# Reading an antibody interface on a charged helical surface

## The site and the starting antibody

This site poses a problem of mixed chemistry. Acidic and basic side chains crowd a mostly helical surface, with small greasy patches between them. A binder must pair each charge with its opposite and still cover the patches with something apolar.

The target is an orphan protein from Pseudoalteromonas, and the binder is an antibody Fv, a heavy-chain and a light-chain variable domain. Every structure and every outcome below was computed; no binding experiment stands behind any of them.

Target sequence: MKKFLPLLFLFSVPVYAEDVFFTSDKASSQFEFNTRCWAYAQIAEEPESVVDYYKNKARKEKFTEFQEGLNVGYASGFIKSGSMLLEISKTEAAQLVFNSTCKK

Starting antibody: VH: QVQLVESGGGLIQPGGSLRLSCAASGFTIDSYEMSWVRQAPGKGLEWVSVISPQGGTNYADSVKGRFTISRDNSKNTLYLQMNSLRAEDTAVYYCARGRIADPRFRYWGQGTLVTVSS VL: QSALTQPPSASGSPGQSVTISCTGTSSNIGAGDYVSWYQQHPGKAPKLMIYEVSHRPSGVPDRFSGSKSGNTASLTVSGLQAEDEADYYCSSLDISLNGVVFGGGTKLTVL

In silico complex, binder last:
């Protein structure tokens, strides 16, 4: 029964939620970056050419299908968590992450 | 302009085999989850199979062991190999584009009819 | 047998609202936000009307809305028009089958 008293009186939940969301995805390699951006672009409903661009960039790194799947899973979980945290659709959460992370 | 076009349907006797094709345009077929969904005449929709971008596959229990989903990325084409066909496999077969995180089917082909009859 | 239960038919007069139910289990409708609705006119492929329980693709009018409670999802069509006469199917991910399940369909008639 963690009643939300500290959050309700001291802080706006949407402001903190966005800050956590925007700062928590930290890819450590080009493969992770491109694979996650491929997933973010797909969930965000970006144009097919954008989705294909990141998929093709990721596939040039010669990682295994298992490693690719781990990073797609990471991206999917990240978007699901952000969607719940921000109380928005997964598509909207992915649009936010894609725009802040993949498009500079 | 995403487009999916199925082909390869026809009349076949029980026990026979048939391979369906789905030509994709406007996107690269291994960027998305791709599914086959069928509809028996006058009946509802039934999911049949999926292939993920990573090559993972799954099947409805009614077709496991008899049907195989595959793709050829160089031809941008999805396939369904159907073996040991039965009368209850009679249906229009659609290919449909899904996506990660949400098994929604935004794009569908027009379907191809498979009739299994003696 | 369809994994998701829909009424076989529904009807309403032009301008009215109709709600179509879709009942599943804790392994599908109740497991998450992976509910979609499809409209199918005779001889045509299905068209996605609602995804993720309540969201509309671009081009779908806002008189189509979706919701869920527990193991039951609902599609509401308000301001009925003649072109809404079609079959409607719900779908969901099913985590026990690791696949997609569909409802049996509802024939919506506009009187």
């Amino acid at each position: 029964m963690k009643k939300f008293l500290p959050l309700l009186f001291l802080f706006s939940v949407p402001v903190y939620a966005e800050d956590v969301f925007f700062t928590s995805d930290k890819a450590s390699s080009q493969f992770e970056f491109n694979t996650r951006c491929w997933a973010y672009a797909q969930i965000a409903e970006e144009p097919e050419s954008v989705v294909d661009y990141y998929k093709n960039k990721a596939r040039k790194e010669k990682f295994t299908e298992f490693q690719e799947g781990l990073n797609v899973g990471y991206a999917s979980g990240f978007i699901k968590s952000g969607s719940m945290l921000l109380e928005i659709s997964k598509t909207e959460a992915a649009q936010l992450v894609f725009n802040s992370t993949c498009k500079k | 302009q995403v487009q999916l076009v199925e082909s390869g349907g026809g009349l076949i006797q029980p026990g026979g085999s048939l391979r369906l094709s789905c030509a994709a345009s406007g996107f690269t077929i291994d960027s998305y989850e791709m599914s086959w969904v069928r509809q028996a005449p006058g009946k509802g929709l039934e999911w049949v199979s999926v292939i993920s971008p990573q090559g993972g596959t799954n099947y409805a229990d009614s077709v496991k062991g008899r049907f195989t989903i595959s793709r050829d990325n160089s031809k941008n084409t999805l396939y369904l190999q159907m073996n040991s066909l039965r009368a209850e496999d009679t249906a229009v077969y659609y290919c449909a584009r899904g996506r990660i995180a949400d098994p929604r089917f935004r794009y569908w082909g027009q379907g191809t009819l498979v009739t299994v009859s003696s | 047998q369809s994994a998701l239960t829909q009424p076989p038919s529904a009807s309403g007069s032009p301008g009215q609202s109709v709600t179509i139910s879709c009942t599943g289990t804790s392994s599908n409708i109740g497991a998450g936000d992976y509910v979609s609705w499809y409209q199918q006119h005779p001889g045509k492929a299905p068209k996605l009307m609602i995804y993720e329980v309540s969201h509309r693709p671009s081009g779908v009018p806002d008189r189509f809305s979706g919701s869920k409670s527990g193991n039951t999802a609902s599609l509401t069509v308000s301001g009925l028009q003649a072109e809404d006469e079609a079959d409607y199917y719900c779908s969901s991910l099913d985590i026990s089958l690791n696949g997609v399940v569909f409802g049996g369909g509802t024939k919506l008639t506009v009187l």

Numbering runs sequentially along each chain. In the starting model, heavy-chain D30 formed salt bridges with target K55 and R59, while heavy-chain R97 paired with target E48. Heavy-chain R99, R104 and R106 gathered around target E45. Heavy-chain I100 lay against target A39, Q42 and V72, and light-chain E52 and H55 reached target S89. Each mutant below was built on the best design so far and replaced it only if predicted to be better.

## Heavy-chain residues 27, 99 and 100

The first mutant combined heavy-chain F27->Y in CDR-H1 with heavy-chain I100->M in CDR-H3. It is a better predicted binder than the starting antibody, and became the best design so far. Y27 kept the contact F27 had made with target E48. M100 kept target A39 and V72, exchanged its side-chain contact with target Q42 for one with W38, and retained its backbone hydrogen bond to Q42. Methionine's flexible, apolar side chain probably suits this greasy patch, but the pair was not separated.

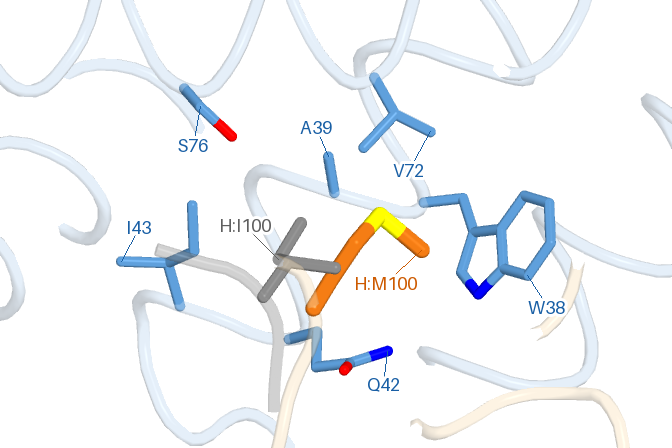
Heavy-chain I100->M near target W38, A39, Q42, I43, V72 and S76, with the old side chain in gray, the new one in orange and the target's residues in blue. Only one of the repeated predictions is pictured each time, with dashes for its possible hydrogen bonds; a bond that most other predictions lack is treated as absent in the text.

The next mutant carried heavy-chain Y27->F, R99->Q and M100->I, so two of its three changes restored starting residues. It is a poorer predicted binder. Q99 still touched target Q42 and I43, but R99's salt bridge with target E45 and its hydrogen bonds to T91 and the backbone of I43 were gone. Glutamine offers neither a charge nor much apolar surface, which may have contributed; the three changes cannot be told apart.

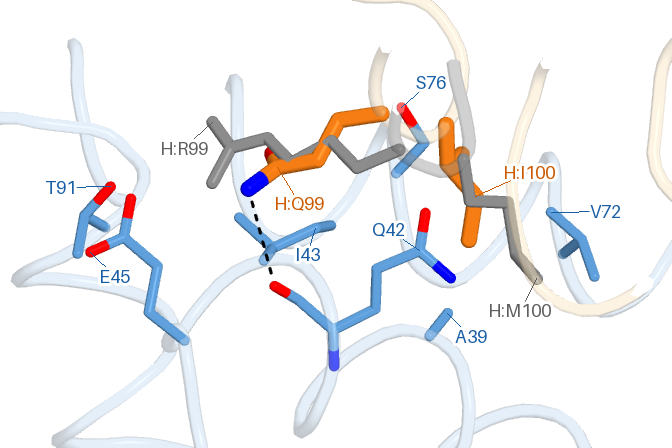
Heavy-chain M100->I and R99->Q, with target A39, Q42, I43, E45, V72, S76 and T91.

Heavy-chain Y27->R was then made alone. The change is predicted to be strongly deleterious. Y27 had rested against target E48, and an arginine there might seem a natural partner for an acid. Yet the model gave no trustworthy placement for the mutant, so its contacts cannot be read. The likeliest cost is the lost aromatic ring.

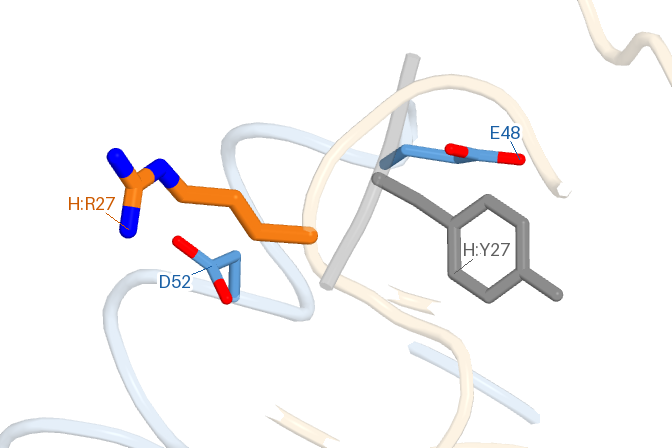
Heavy-chain Y27->R beside target E48 and D52.

## The CDR-H1 loop beside target D52 and K55

Another mutant joined heavy-chain S31->G in CDR-H1 to R97->P and Y107->L in CDR-H3. Together they are predicted to weaken binding greatly, again without a dependable model of the complex. Before the changes, S31 hydrogen-bonded to target D52 through its side chain and to target W38 and Q42 through its backbone. R97 held its salt bridge with target E48, and Y107 only grazed E48. Glycine and proline cannot replace the lost polar and charged side chains, a probable but unseparated cause.

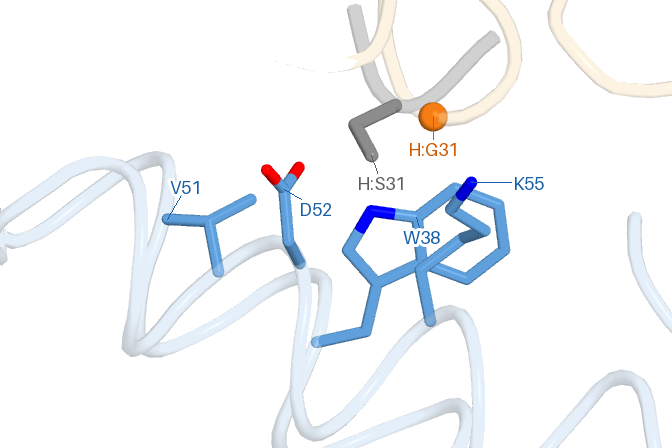
Heavy-chain S31->G, laid onto the earlier design's pose, near target W38, V51, D52 and K55.

Heavy-chain D30->H stood alone. It makes a much poorer predicted binder. D30 had been bridging two basic target residues, K55 and R59. Histidine lacks the negative charge those partners call for, which probably explains the loss, although the mutant's own pose was too uncertain to show what replaced the bridges.

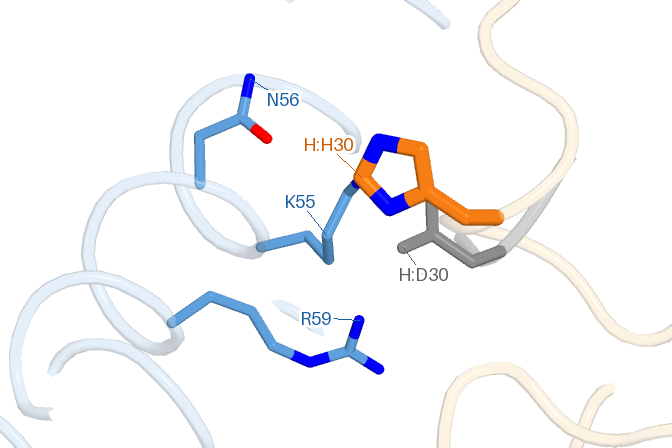
Heavy-chain D30->H, laid onto the earlier design's pose, near target K55, N56 and R59.

Two residues away, the change was heavy-chain T28->E. It is predicted to strengthen binding, and this mutant became the best design so far. T28 had hydrogen-bonded to target D52 and K55. E28 kept the backbone hydrogen bond to D52, formed a salt bridge with K55 and added a hydrogen bond to target N56. It also sits close to D52, a like charge, but the new attraction to K55 appears to outweigh that repulsion.

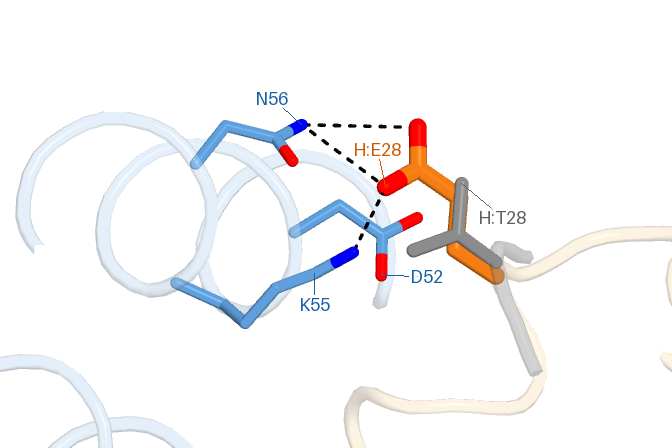
Heavy-chain T28->E with target D52, K55 and N56.

## CDR-H3 and the light chain

Next came a mutant with heavy-chain G26->Y, G98->S and Y107->D. The set is predicted to be deleterious. Little changed in the contacts: Y26 brushed target E48 much as G26 had, S98 came into slight contact with target Q42, and D107 lost Y107's faint touch on E48. These small shifts do not explain the result.

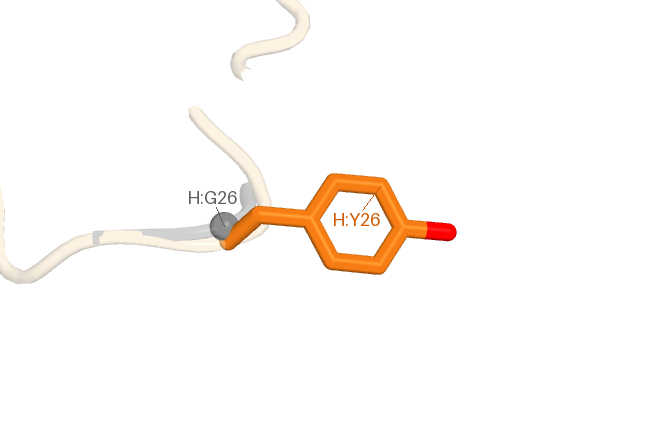
Heavy-chain G26->Y, with no target residue close enough to be drawn.

The following mutant paired heavy-chain R99->F with light-chain H55->Y and L93->W. Overall it is predicted to be neutral, so the best design so far stayed in place. By this stage, R99 no longer showed its salt bridge with target E45. F99 kept the contacts with target Q42 and I43 but gave up the hydrogen bond to I43's backbone, while heavy-chain M100 gained contact with I43. Light-chain Y55 still met target S89, and W93, like L93, had no steady target contact. Apolar gain and polar loss may roughly cancel.

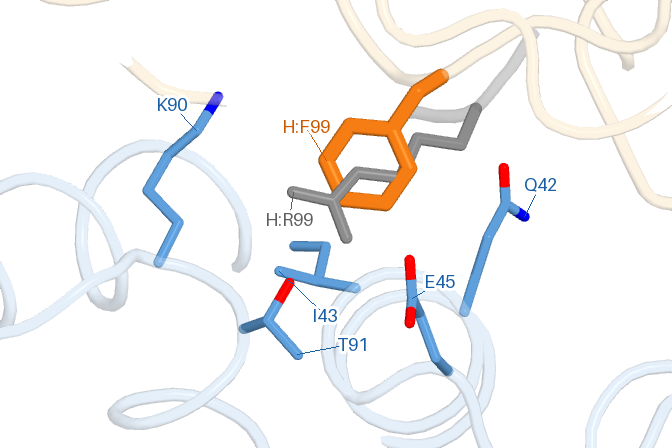
Heavy-chain R99->F near target Q42, I43, E45, K90 and T91.

Three light-chain changes, N28->D, H55->Y and L93->W, made up another mutant. It, too, is predicted to bind about as well as the best design so far, which was kept. Positions 28 and 93 had no steady target contact before or after, and Y55 rested on target S89 just as H55 had. With the contacts essentially unchanged, a neutral outcome is unsurprising.

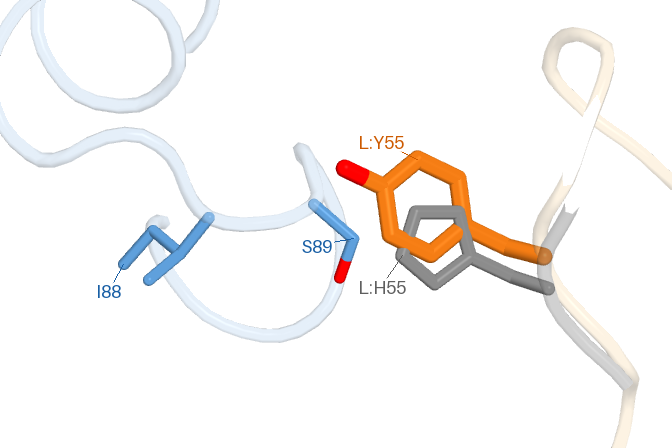
Light-chain H55->Y beside target I88 and S89.

Heavy-chain R99->F returned alongside light-chain Y34->D and L93->W. This combination is a better predicted binder and became the best design so far. Y34 had only skimmed target K80 and K90, whereas D34 formed a salt bridge with K90, and heavy-chain D102 gained one with the same lysine. F99 kept target I43, which M100 now touched as well. The earlier neutral mutant shared R99->F and L93->W, so the new acid facing K90 is the likeliest source of the gain, though it was never tested alone.

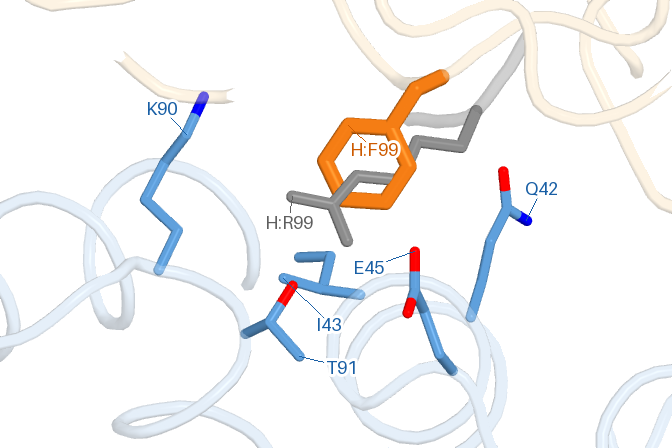
Heavy-chain R99->F with target Q42, I43, E45, K90 and T91, in the mutant that also carries the light-chain changes Y34->D and L93->W.

## CDR-H1 and CDR-H2 across the helices

Heavy-chain Y27->N was a single change. It is predicted to weaken binding by a large margin. The model could not place this mutant reliably, so the fate of Y27's contact with target E48 is unknown. Asparagine is smaller than tyrosine and has no aromatic ring, which again points to the ring as the feature that matters.

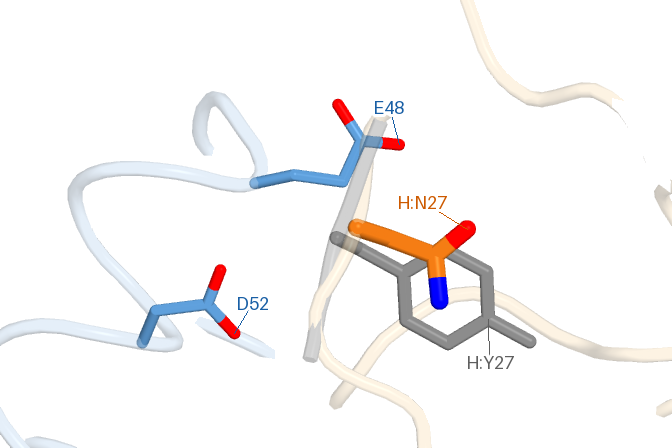
Heavy-chain Y27->N, laid onto the earlier design's pose, near target E48 and D52.

At the same position, heavy-chain Y27->S followed. This change is also predicted to be strongly deleterious. S27 still touched target E48, but neighboring heavy-chain Y32 lost its own contact with that residue. Serine is small and has no ring, so it probably covers the surface poorly even where contact survives.

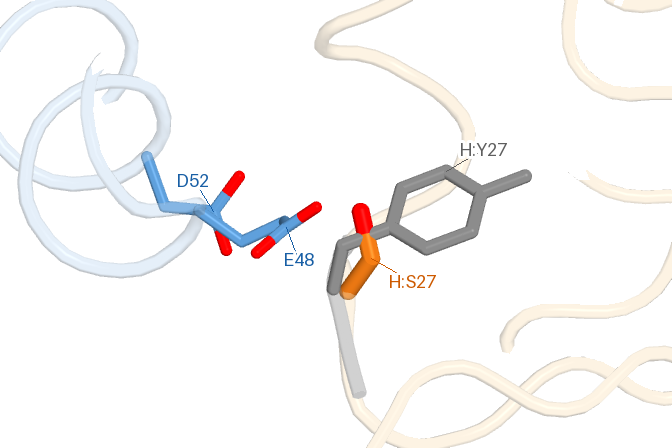
Heavy-chain Y27->S near target E48 and D52.

Heavy-chain D30->T and Y32->L came together in one mutant. It is a far poorer predicted binder than the best design so far. T30 kept just a hydrogen bond to target K55 in place of D30's salt bridges with K55 and R59. L32 still touched target Q42 but lost E48 and V51, which Y32 had also covered. Missing charge and missing aromatic surface are both plausible causes, and the pair leaves their shares open.

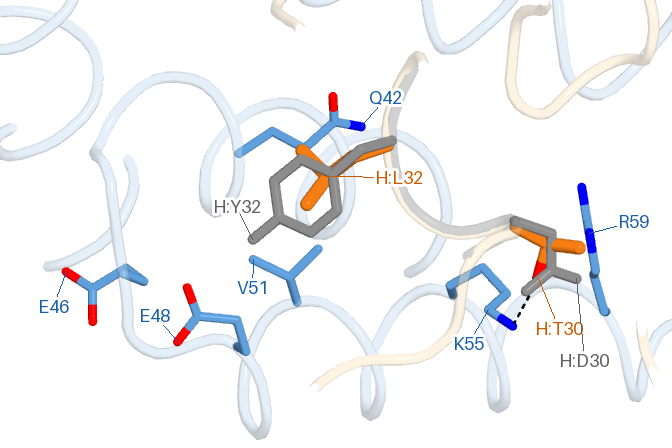
Heavy-chain D30->T and Y32->L, with target Q42, E46, E48, V51, K55 and R59.

A further mutant joined heavy-chain D30->W to Q54->L in CDR-H2. Binding is predicted to be much weaker. W30 lay against target K55 and R59 but could not form salt bridges with them, and heavy-chain E28 lost its own bridge to K55. L54 kept contact with target E68 while losing Q54's hydrogen bond to it and the contacts with E65 and G69. Neutral, largely apolar side chains seem a poor exchange among so many charges, though neither change was isolated.

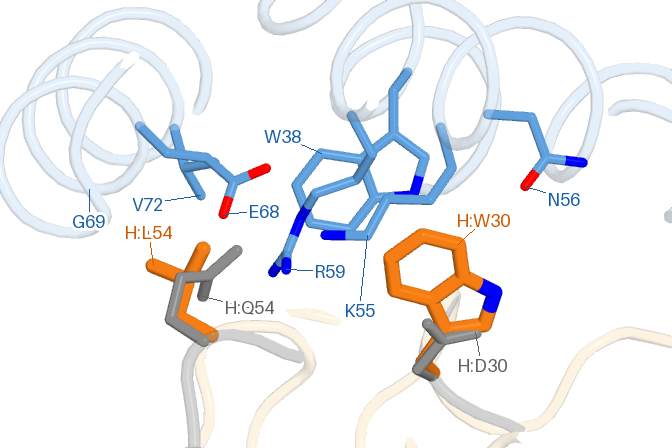
Heavy-chain Q54->L and D30->W near target W38, K55, N56, R59, E68, G69 and V72.

## CDR-H3 and its neighbors

The single change heavy-chain Y107->H came next. It is predicted to be neutral, and the best design so far did not change. Both Y107 and H107 made only marginal contact with target E48, and heavy-chain F99 picked up a contact with target E45. A residue this peripheral probably has little to lose.

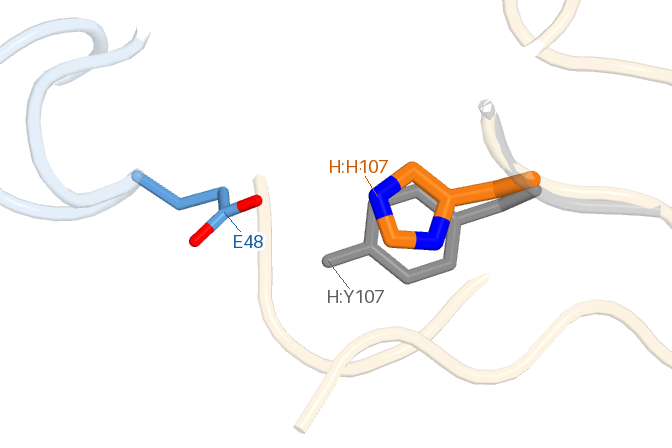
Heavy-chain Y107->H beside target E48.

One mutant combined heavy-chain E28->T and M100->Y with light-chain H55->E. The combination is predicted to be strongly deleterious. T28 hydrogen-bonded to target D52 and K55 but gave up E28's salt bridge with K55 and hydrogen bond to N56. Y100 merely grazed target Q42, where M100 had covered A39, Q42 and I43. Light-chain E55 stayed against target S89. Lost charge pairing and lost apolar contact probably both hurt, but their shares are unknown.

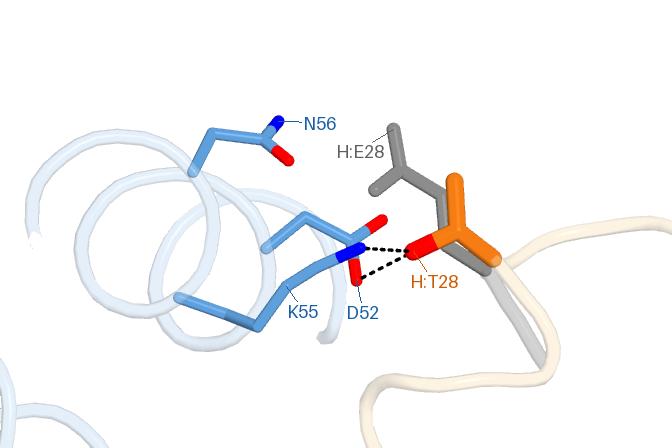
Heavy-chain E28->T with target D52, K55 and N56.

Heavy-chain S31->M and Q54->H formed the next pair. They are predicted to weaken binding severely. M31 preserved the backbone hydrogen bonds to target W38 and Q42 and touched E48, V51, D52 and K55, yet it lost S31's side-chain hydrogen bond to D52. H54 kept only target G69, and heavy-chain E28 lost its hydrogen bonds to D52 and N56. More contact did not mean better predicted binding here, perhaps because methionine cannot satisfy polar neighbors.

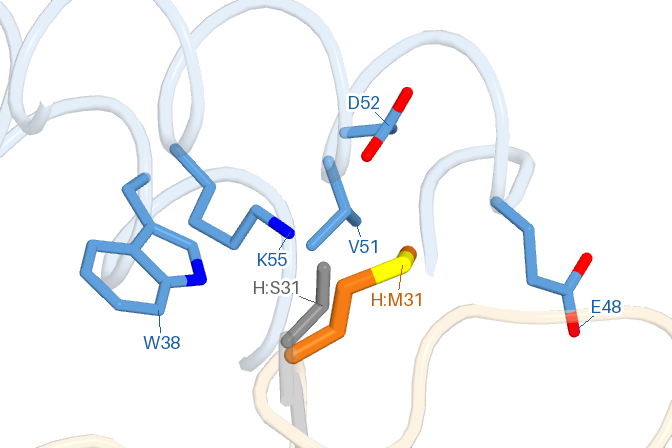
Heavy-chain S31->M near target W38, E48, V51, D52 and K55.

Heavy-chain R97->N was made by itself. It is a poorer predicted binder. R97's salt bridge with target E48 disappeared, and N97 had no steady target contact. Heavy-chain Y107 moved in to hydrogen-bond with E48, but M100 lost target Q42 and I43, and D102 lost its bridge to K90. Asparagine has no charge to offer E48, the likeliest reason for the drop.

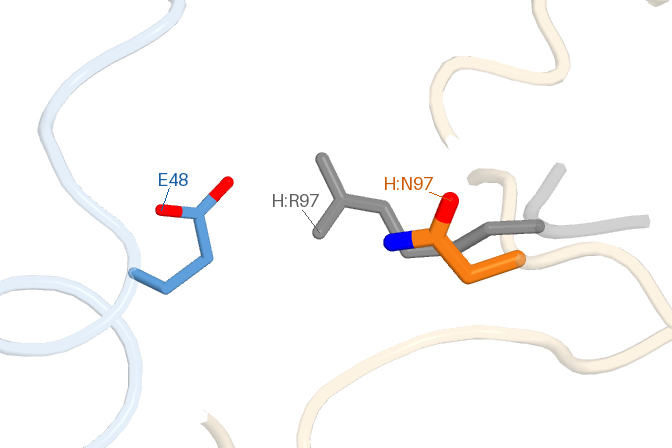
Heavy-chain R97->N beside target E48.

## The whole complex

The best design overall was the mutant that introduced light-chain Y34->D. It carries heavy-chain F27->Y, T28->E, R99->F and I100->M, plus light-chain Y34->D and L93->W, and is predicted to bind far better than the starting antibody.

Final antibody: VH: QVQLVESGGGLIQPGGSLRLSCAASGYEIDSYEMSWVRQAPGKGLEWVSVISPQGGTNYADSVKGRFTISRDNSKNTLYLQMNSLRAEDTAVYYCARGFMADPRFRYWGQGTLVTVSS VL: QSALTQPPSASGSPGQSVTISCTGTSSNIGAGDDVSWYQQHPGKAPKLMIYEVSHRPSGVPDRFSGSKSGNTASLTVSGLQAEDEADYYCSSWDISLNGVVFGGGTKLTVL

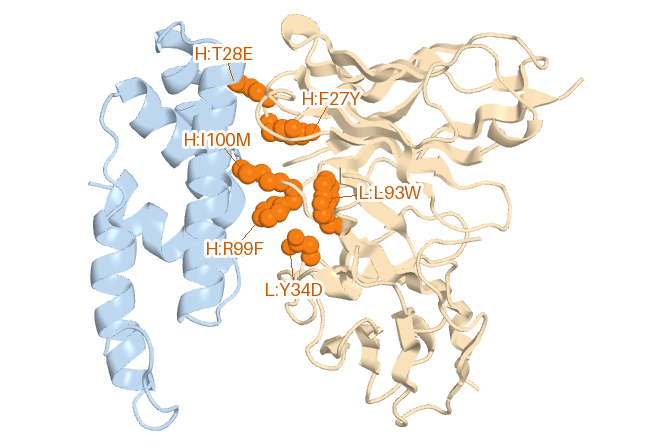
The whole final complex, with the target in pale blue, the binder in pale orange and the side chains that differ from the start shown as orange spheres.

## What this target wants from a binder

The predictions favor matching charges first. Beside target K55 and R59, heavy-chain position 30 calls for aspartate: histidine alone was costly, and threonine and tryptophan both appeared in poor pairs. Glutamate at heavy-chain 28 helped as a single change by reaching K55. Arginine at heavy-chain 97 answers target E48, and an acid at light-chain 34 probably helps by meeting K90.

Heavy-chain 27 needs an aromatic ring. Phenylalanine and tyrosine both appeared in workable designs, while arginine, asparagine and serine each failed alone in the predictions. Heavy-chain 100 seems to want a flexible apolar side chain, with methionine favored over isoleucine and tyrosine, though only in combinations. Heavy-chain 99 accepted phenylalanine in place of arginine; glutamine appeared only in a poorer set.

Serine at heavy-chain 31, tyrosine at 32 and glutamine at 54 are best left alone, although their replacements were tested only in groups. Light-chain 55 tolerated tyrosine, and heavy-chain 107 tolerated histidine, so neither seems decisive.

What to avoid, then, is removing a charge that has a partner, trading the ring at heavy-chain 27 for a smaller or charged side chain, or counting contacts without asking whether their chemistry fits.